# Editing an antibody Fv against RfaH

The target is the transcriptional activator RfaH from Vibrio scophthalmi, possibly a single domain of it: MDEIYSASSDCKRWFLVRCKSKQEQRASLNFSNQMITSYYPTIGVLKTSRGKTTLKQEALFPGYLFVHLDISSNYASKVNNTFGVYGFVNFAGKPQMVIA

The starting design is an antibody Fv: VH: QVQLQQSDAELVKPGASVKISCKASGYTFIRYEMHWVKQKPEQGLEWIGYIPPYFGLIKYNEKFKGKATLTADKSSSTAYMQLNSLTSEDSAVYFCKMQYPDYWGQGTTLTVSS VL: DIVMTQSQKFMSTSLGNRVSVTCKASQNIYSDLAWFQQKPGQSPKTLIYSASTRHSGVPDRFTGSGSGTDFTLTINNVQSEDLAEYFCQQEYQPNGTFGGGTKLEIK

This is the structural model for those sequences.
């Protein structure tokens, strides 16, 4: 019967994805179009130029995004085929799960 | 200012191994990929592989598996490339490169000569 | 592997001229192409990524264009410091193959 709806919606986890150089925005847009939530973490960096210091936001890991999905779903294979994306960051041959 | 300082030129005999270093400064080493590129005068540039940020597996161009070994010492912000079983085909200039934003090391010339 | 071909190995021009360096991919790489400049005795420097986006600090006279299999780096108002070799690299696959290079000489 239709037991799948509850289980699949509760099984989403965060995974790390490597993007093509400078294509994180393209990848994020393409994930959004596929109804895949993505996250691009930033860190504040103090920058001083000619005596003026400002707080500037930079990517924590440039070239990388986090995606929130159920890895057992068919959406996982779609990540690897998304424009702007090289694929999942694997550990020991499997997608590396992270906690946001 | 980002700086990548590579080790000095090497002259070695066939069959030996060499370890080239790339010391990084001016940025947080573990936040960025470190790439290695081979340049021969008549054959141009070839990508060797990269050391990922803090997480993930080192990736190699298939052509360099078994030839090159990439390592890093996070405490000294230094990347290394070891080249094994050297032949004259390994004579080249080798570059390390921080990826995104791109910064290149000055290059290390390797000459394999009998 | 994706083969990147720069059919012009050598080009010669004069100061102030416009030159175009071409690069052809063996398959569709969309816009996943970078351009590099290497001056004599120096390391490479990234000029263009994603076919047309200039890297920070690159003068406006360097422009990239093209998509699919055919790409062009155009240098307007050539300056003496533009004496260099220019390489393309595909960014479509992780193994990032390079073109053979084009040497620009300035008379």
């Amino acid at each position: 019967m239709d037991e799948i709806y509850s289980a699949s919606s509760d099984c989403k986890r965060w995974f790390l994805v490597r993007c093509k150089s400078k294509q994180e925005q393209r990848a994020s847009l393409n994930f959004s179009n596929q109804m895949i939530t993505s996250y691009y973490p930033t860190i504040g960096v103090l920058k001083t130029s000619r005596g003026k210091t400002t707080l500037k936001q930079e990517a924590l890991f440039p070239g990388y995004l986090f995606v929130h999905l159920d890895i057992s779903s068919n959406y996982a294979s779609k990540v690897n085929n998304t424009f702007g994306v090289y694929g999942f960051v694997n550990f020991a041959g499997k997608p590396q799960m992270v906690i946001a | 200012q980002v700086q990548l300082q590579q080790s000095d030129a090497e002259l070695v005999k066939p069959g030996a191994s060499v370890k080239i270093s790339c010391k990084a400064s001016g940025y947080t080493f573990i936040r960025y990929e470190m790439h290695w590129v081979k340049q021969k005068p008549e054959q141009g540039l070839e990508w060797i592989g990269y050391i990922p940020p803090y997480f993930g597996l080192i990736k190699y161009n298939e052509k360099f598996k078994g030839k090159a070994t990439l390592t890093a010492d996070k405490s000294s912000s230094t990347a290394y490339m070891q080249l094994n079983s050297l032949t004259s085909e390994d004579s080249a200039v080798y570059f390390c490169k921080m990826q995104y934003p791109d910064y290149w090391g000055q290059g290390t010339t390797l000459t394999v000569s009998s | 592997d994706i083969v990147m071909t720069q059919s012009q190995k050598f080009m010669s021009t004069s100061l102030g001229n416009r030159v175009s360096v071409t690069c052809k991919a063996s398959q569709n790489i969309y816009s996943d192409l970078a351009w590099f400049q290497q001056k004599p005795g120096q390391s490479p420097k990234t000029l263009i990524y994603s076919a047309s986006t200039r890297h920070s600090g690159v003068p406006d006279r360097f422009t990239g264009s093209g998509s699919g299999t055919d790409f062009t780096l155009t240098i307007n108002n050539v300056q003496s410091e533009d004496l260099a070799e220019y390489f393309c690299q595909q960014e479509y696959q992780p193994n990032g193959t390079f073109g053979g290079g084009t040497k620009l000489e300035i008379k």

Every structure and binding outcome here is a computer prediction, not a measurement. H: and L: mark the binder's heavy and light chains, each numbered sequentially rather than by an antibody scheme. Unprefixed residues belong to the target.

The heavy chain covers a largely hydrophobic patch formed by L16, F61, P62 and Y64, while H:E33 forms a salt bridge with R18. The light chain meets K20, K22, Q23, F83 and Y86. Each variant is compared with the parent, the best design so far.

## H: Y to F at position 50

This variant is predicted to bind about as well as the parent. In CDR-H2, either ring lies against R18, so the hydroxyl seems dispensable in this setting. The parent stays.

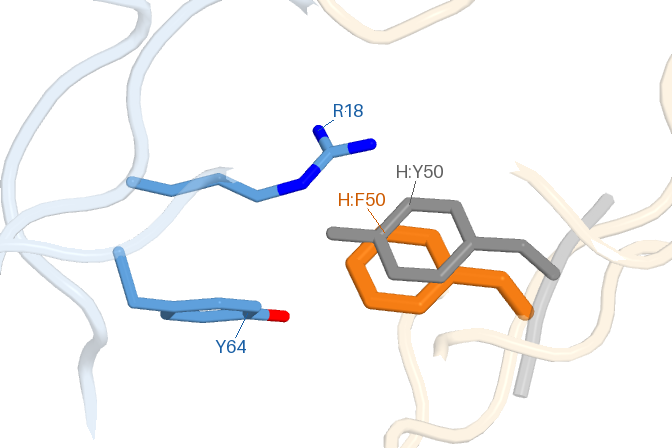
Y to F at H:50 near R18 and Y64, with the old side chain gray, the new one orange and target residues blue. In every panel, a dashed line is a polar contact in that particular model; some don't hold up in repeat predictions, and the text doesn't count them.

## L: Q to Y at position 93

In the model, this edit appears to impair binding. The CDR-L3 glutamine only grazes Y86, whereas tyrosine packs against it. However, H:Y100 loses its packing and hydrogen bond with E24, which may outweigh the local gain. The edit is dropped.

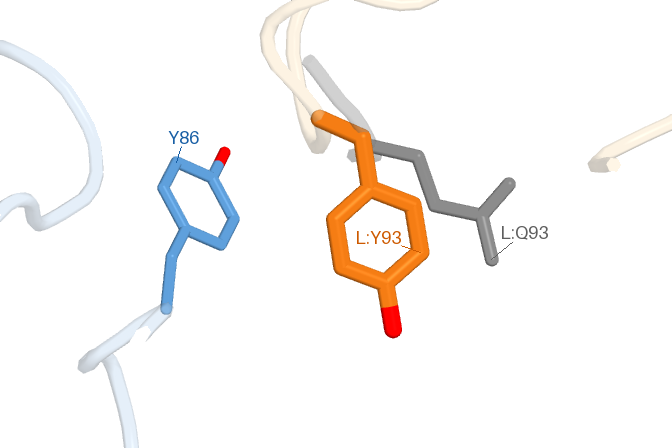
Q to Y at L:93 beside Y86, with the old binder laid onto the new pose.

## H: Y to I at position 32

Isoleucine here is expected to lower affinity. The CDR-H1 tyrosine rests on P62, a common pairing of aromatic ring and proline. The variant cannot be placed reliably, so its contacts are unknown, and tyrosine stays.

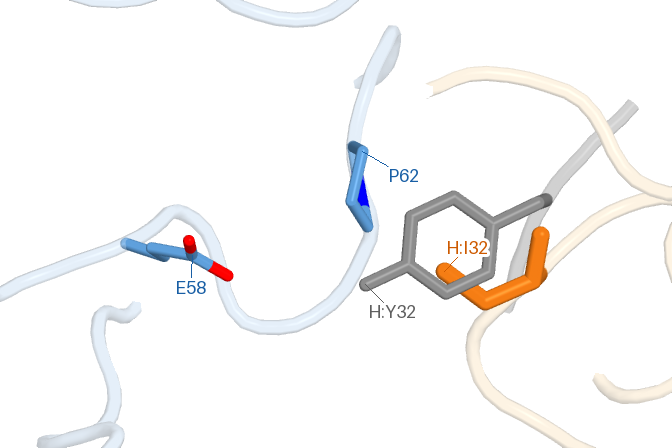
Y to I at H:32, with E58 and P62.

## L: T to D at position 53

The predicted effect on binding is neutral. Neither side chain holds a steady target contact from this CDR-L2 site, so the new charge has no evident partner. The parent is unchanged.

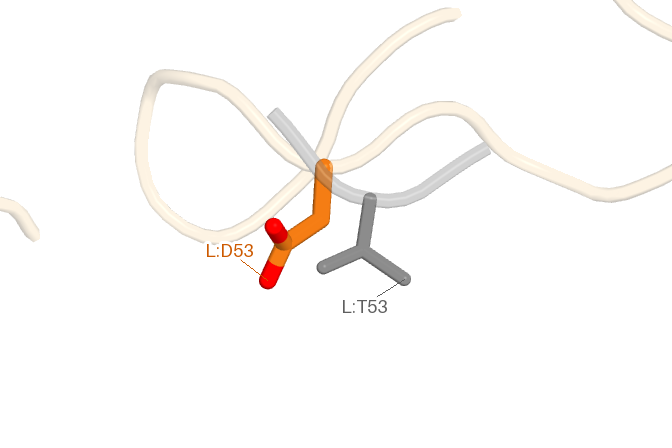
T to D at L:53, with no target residue near enough to draw.

## H: Q to S at position 99

The prediction is that serine weakens binding. The CDR-H3 glutamine just brushes S21, and the shorter serine makes no lasting contact. Reach may matter, though so faint a contact explains little. The edit is set aside.

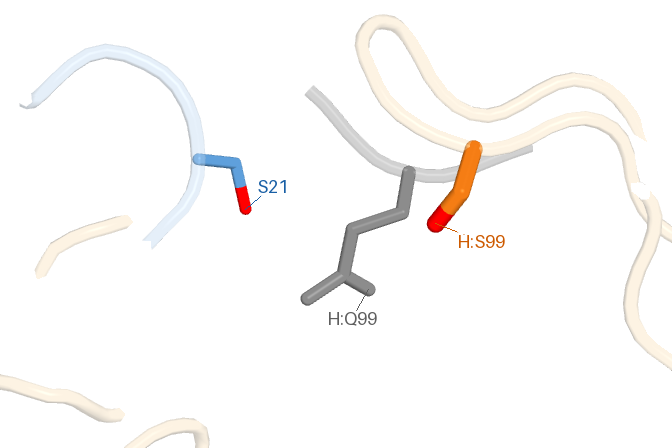
Q to S at H:99, with S21.

## H: F to T at position 55

This variant is predicted to bind far worse. The CDR-H2 phenylalanine nestles among L16, F61 and Y64, and with threonine no dependable pose emerges. A small, polar side chain probably cannot cover that hydrophobic surface. Phenylalanine stays.

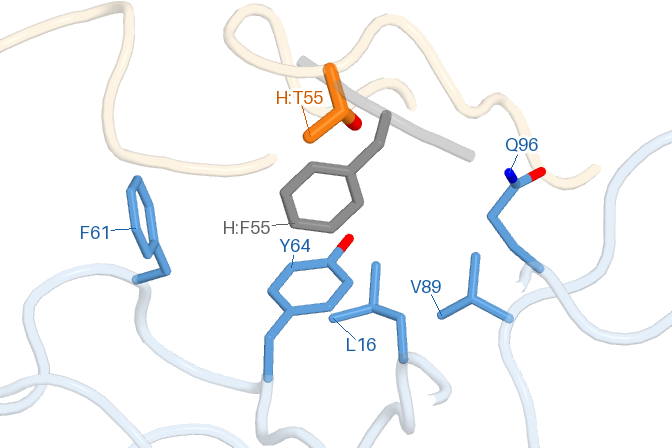
F to T at H:55, with L16, F61, Y64, V89 and Q96.

## H: P to D at position 101

Aspartate appears to improve modelled binding. The CDR-H3 proline has no steady contact, while aspartate forms a salt bridge with K22. Neighboring H:Y100 also gains a backbone hydrogen bond to that lysine. Charge pairing and a freer backbone could both contribute. This variant becomes the parent.

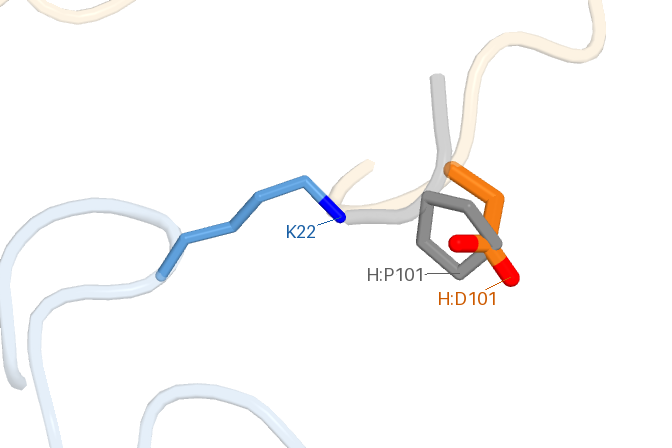
P to D at H:101, with K22.

## H: Y to L at position 100

Leucine is expected to lower affinity. The CDR-H3 tyrosine lies against K22, E24, P62 and G63 and hydrogen-bonds to K22 and E24. Leucine keeps only the P62 contact, presumably because it lacks the broad ring and hydroxyl that suit this partly polar surface. Tyrosine is retained.

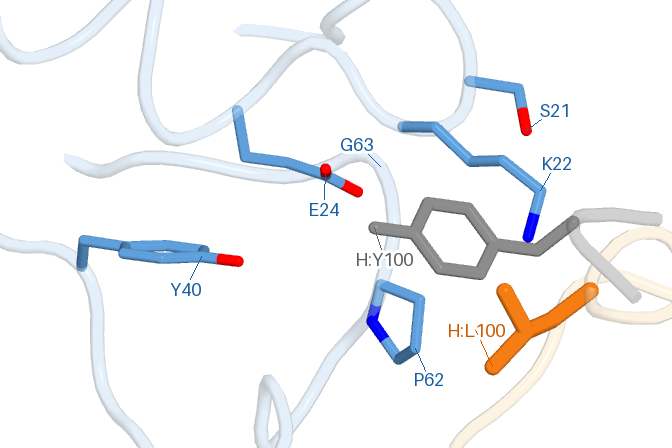
Y to L at H:100, with S21, K22, E24, Y40, P62 and G63.

## H: Y to R at position 50

The computed effect is unfavorable for binding. In the current parent, tyrosine both packs against R18 and hydrogen-bonds to it. Arginine still packs there but brings two positive charges together. Since phenylalanine was tolerated earlier, repulsion is a likelier cause than the missing hydroxyl. The parent stands.

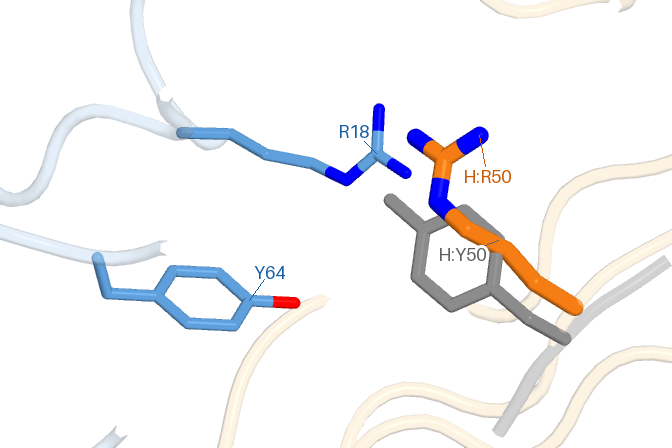
Y to R at H:50, with R18 and Y64.

## H: Y to L at position 32

The model suggests that leucine weakens binding. The P62 contact disappears, and H:Y100 loses its packing on K22 and its hold on E24. With both aliphatic replacements faring worse, the ring may serve to cover P62 and steady CDR-H3. The edit is dropped.

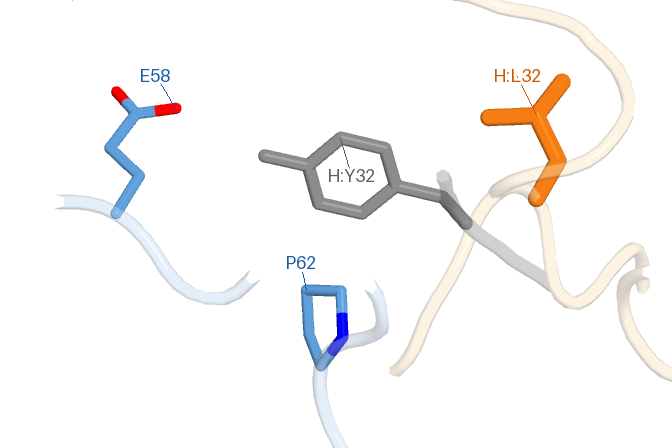
Y to L at H:32, with E58 and P62.

## H: Q to R at position 99

This variant is predicted to bind better. Glutamine has no steady contact in this parent, but arginine hydrogen-bonds to S21 and the backbone of C19. These bonds apparently outweigh its closeness to the positive R18 and the loss of the backbone bond from H:Y100 to K22. Together with the serine result, this suggests that a long hydrogen-bond donor suits the site. The new parent carries H:R99 and H:D101.

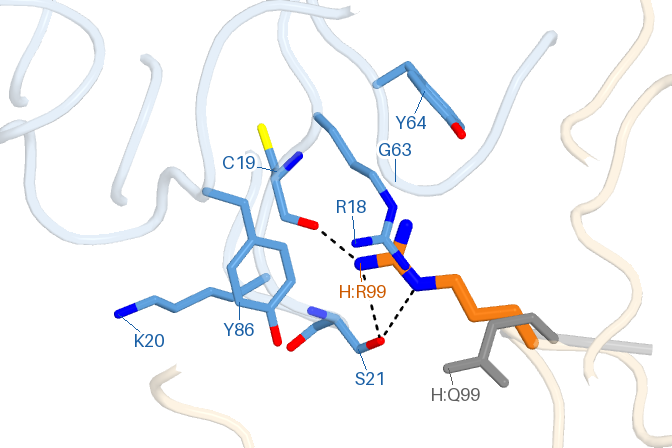
Q to R at H:99, with R18, C19, K20, S21, G63, Y64 and Y86.

## H: G to V at position 56

Valine appears to impair predicted binding. The CDR-H2 glycine barely reaches V89 and Q96, and valine adds no stable contact. The contacts do not explain the loss, although the loop may need glycine's backbone freedom. Glycine stays.

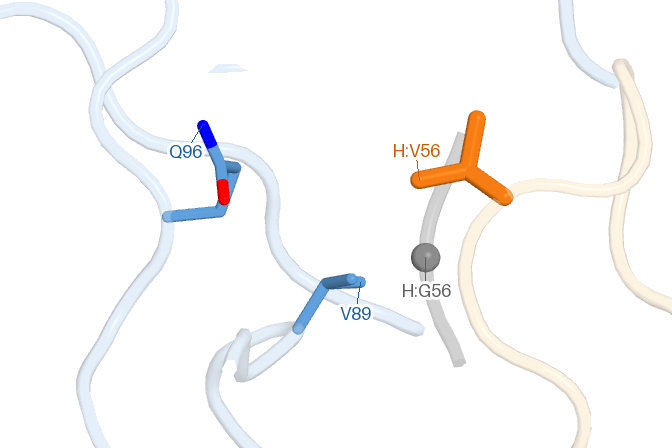
G to V at H:56, with V89 and Q96.

## H: P to Q at position 53

Glutamine is expected to lower affinity. The CDR-H2 proline sits against F61 and Y64, and glutamine holds neither. Contacts gained elsewhere, including a salt bridge from H:D101 to K22 that this parent lacks, do not compensate. A compact, nonpolar ring seems to fit these aromatics better, and proline is kept.

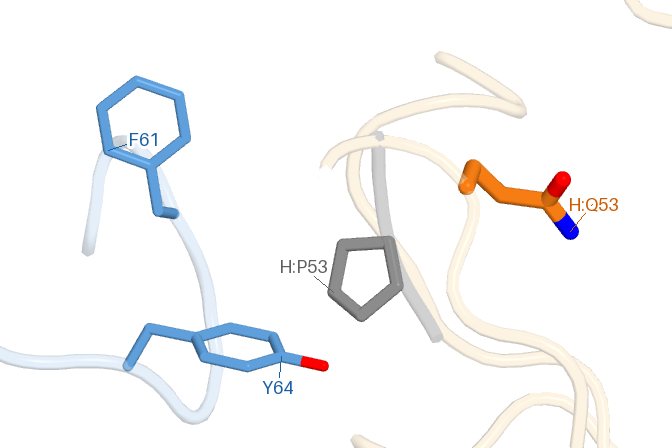
P to Q at H:53, with F61 and Y64.

## H: P to M at position 52

The predicted effect is favorable for binding. This CDR-H2 proline only skims Y64, whereas the longer, flexible methionine packs against it. H:F55 also gains F66, and H:L57 gains Y64 and V89. Although H:P53 loses Y64 and H:R31 loses a salt bridge with E58, the wider hydrophobic coverage plausibly counts for more. H:M52 joins the parent.

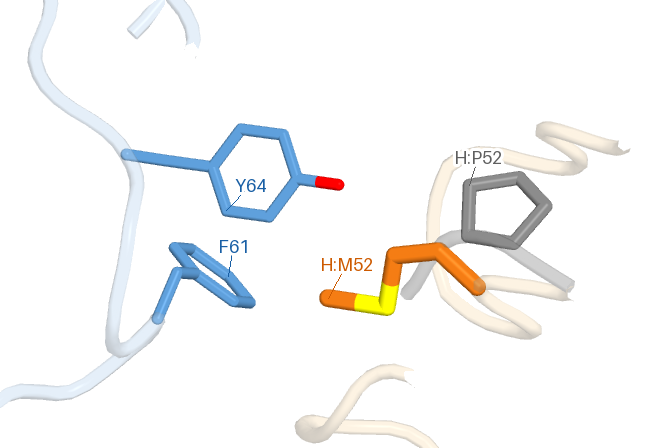
P to M at H:52, with F61 and Y64.

## L: P to E at position 94

Glutamate is predicted to leave binding about the same. Like the CDR-L3 proline, it packs against Y86, and it adds a salt bridge with R18. That arginine already pairs with H:E33, so a second acid may add little. The edit is not carried forward.

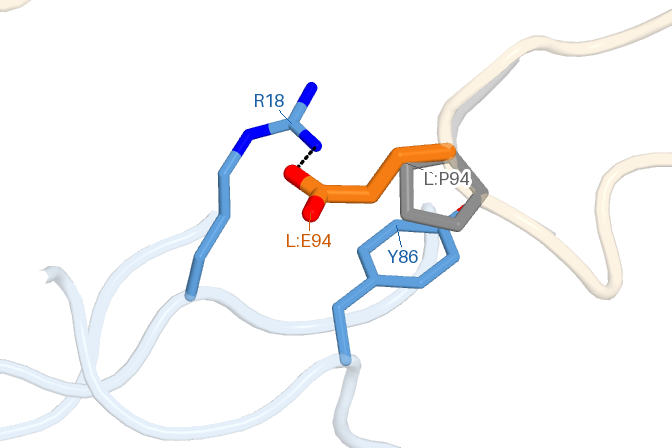
P to E at L:94, with R18 and Y86.

## L: Y to N at position 30

This variant is predicted to bind about as well. The CDR-L1 tyrosine leans on F83, which asparagine hardly reaches, and H:Y100 loses a hydrogen bond to the G63 backbone. Neither contact seems decisive. The parent is kept.

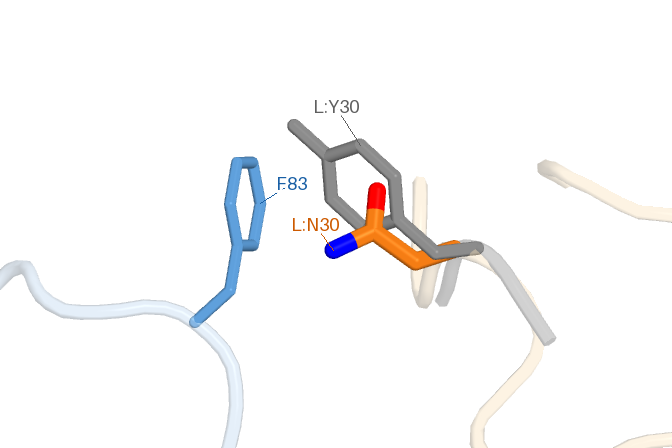
Y to N at L:30, with F83.

## The resulting design

The best design carries three heavy-chain edits: P to M at position 52, Q to R at position 99 and P to D at position 101. It is predicted to bind far better than the start, with a confidently modelled interface.

Its sequence is: VH: QVQLQQSDAELVKPGASVKISCKASGYTFIRYEMHWVKQKPEQGLEWIGYIMPYFGLIKYNEKFKGKATLTADKSSSTAYMQLNSLTSEDSAVYFCKMRYDDYWGQGTTLTVSS VL: DIVMTQSQKFMSTSLGNRVSVTCKASQNIYSDLAWFQQKPGQSPKTLIYSASTRHSGVPDRFTGSGSGTDFTLTINNVQSEDLAEYFCQQEYQPNGTFGGGTKLEIK

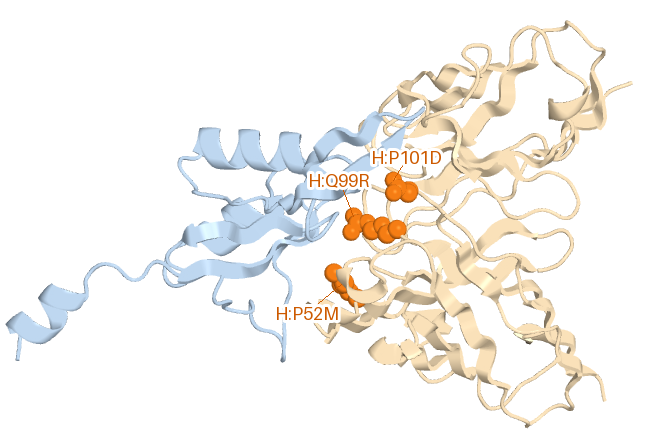
The whole final complex, with the target pale blue, the binder pale orange and side chains that differ from the start as orange spheres.

## What this target wants from a binder

The predictions favor broad nonpolar coverage of the patch around L16, F61 and Y64. That means a large aromatic at H:55, proline at H:53 and a longer hydrophobic side chain such as methionine at H:52. They also favor tyrosine at H:32 over P62, and at H:100, where it spans P62 and the polar K22 and E24.

Along the stretch from C19 to K22, they favor arginine at H:99 for its hydrogen bonds. Aspartate is preferred to proline at H:101, though its salt bridge with K22 is not a steady feature of the final model. Beside R18, an uncharged ring suits H:50. The salt bridges from H:E33 to R18 and L:D32 to K20 persist, but no edit tests them.

The predictions argue against polar replacements at H:53 and H:55, aliphatic ones at H:32 and H:100, arginine at H:50, serine at H:99, valine at H:56 and tyrosine at L:93. The edits tried at L:30, L:53 and L:94 make little difference, even when they add or remove a contact.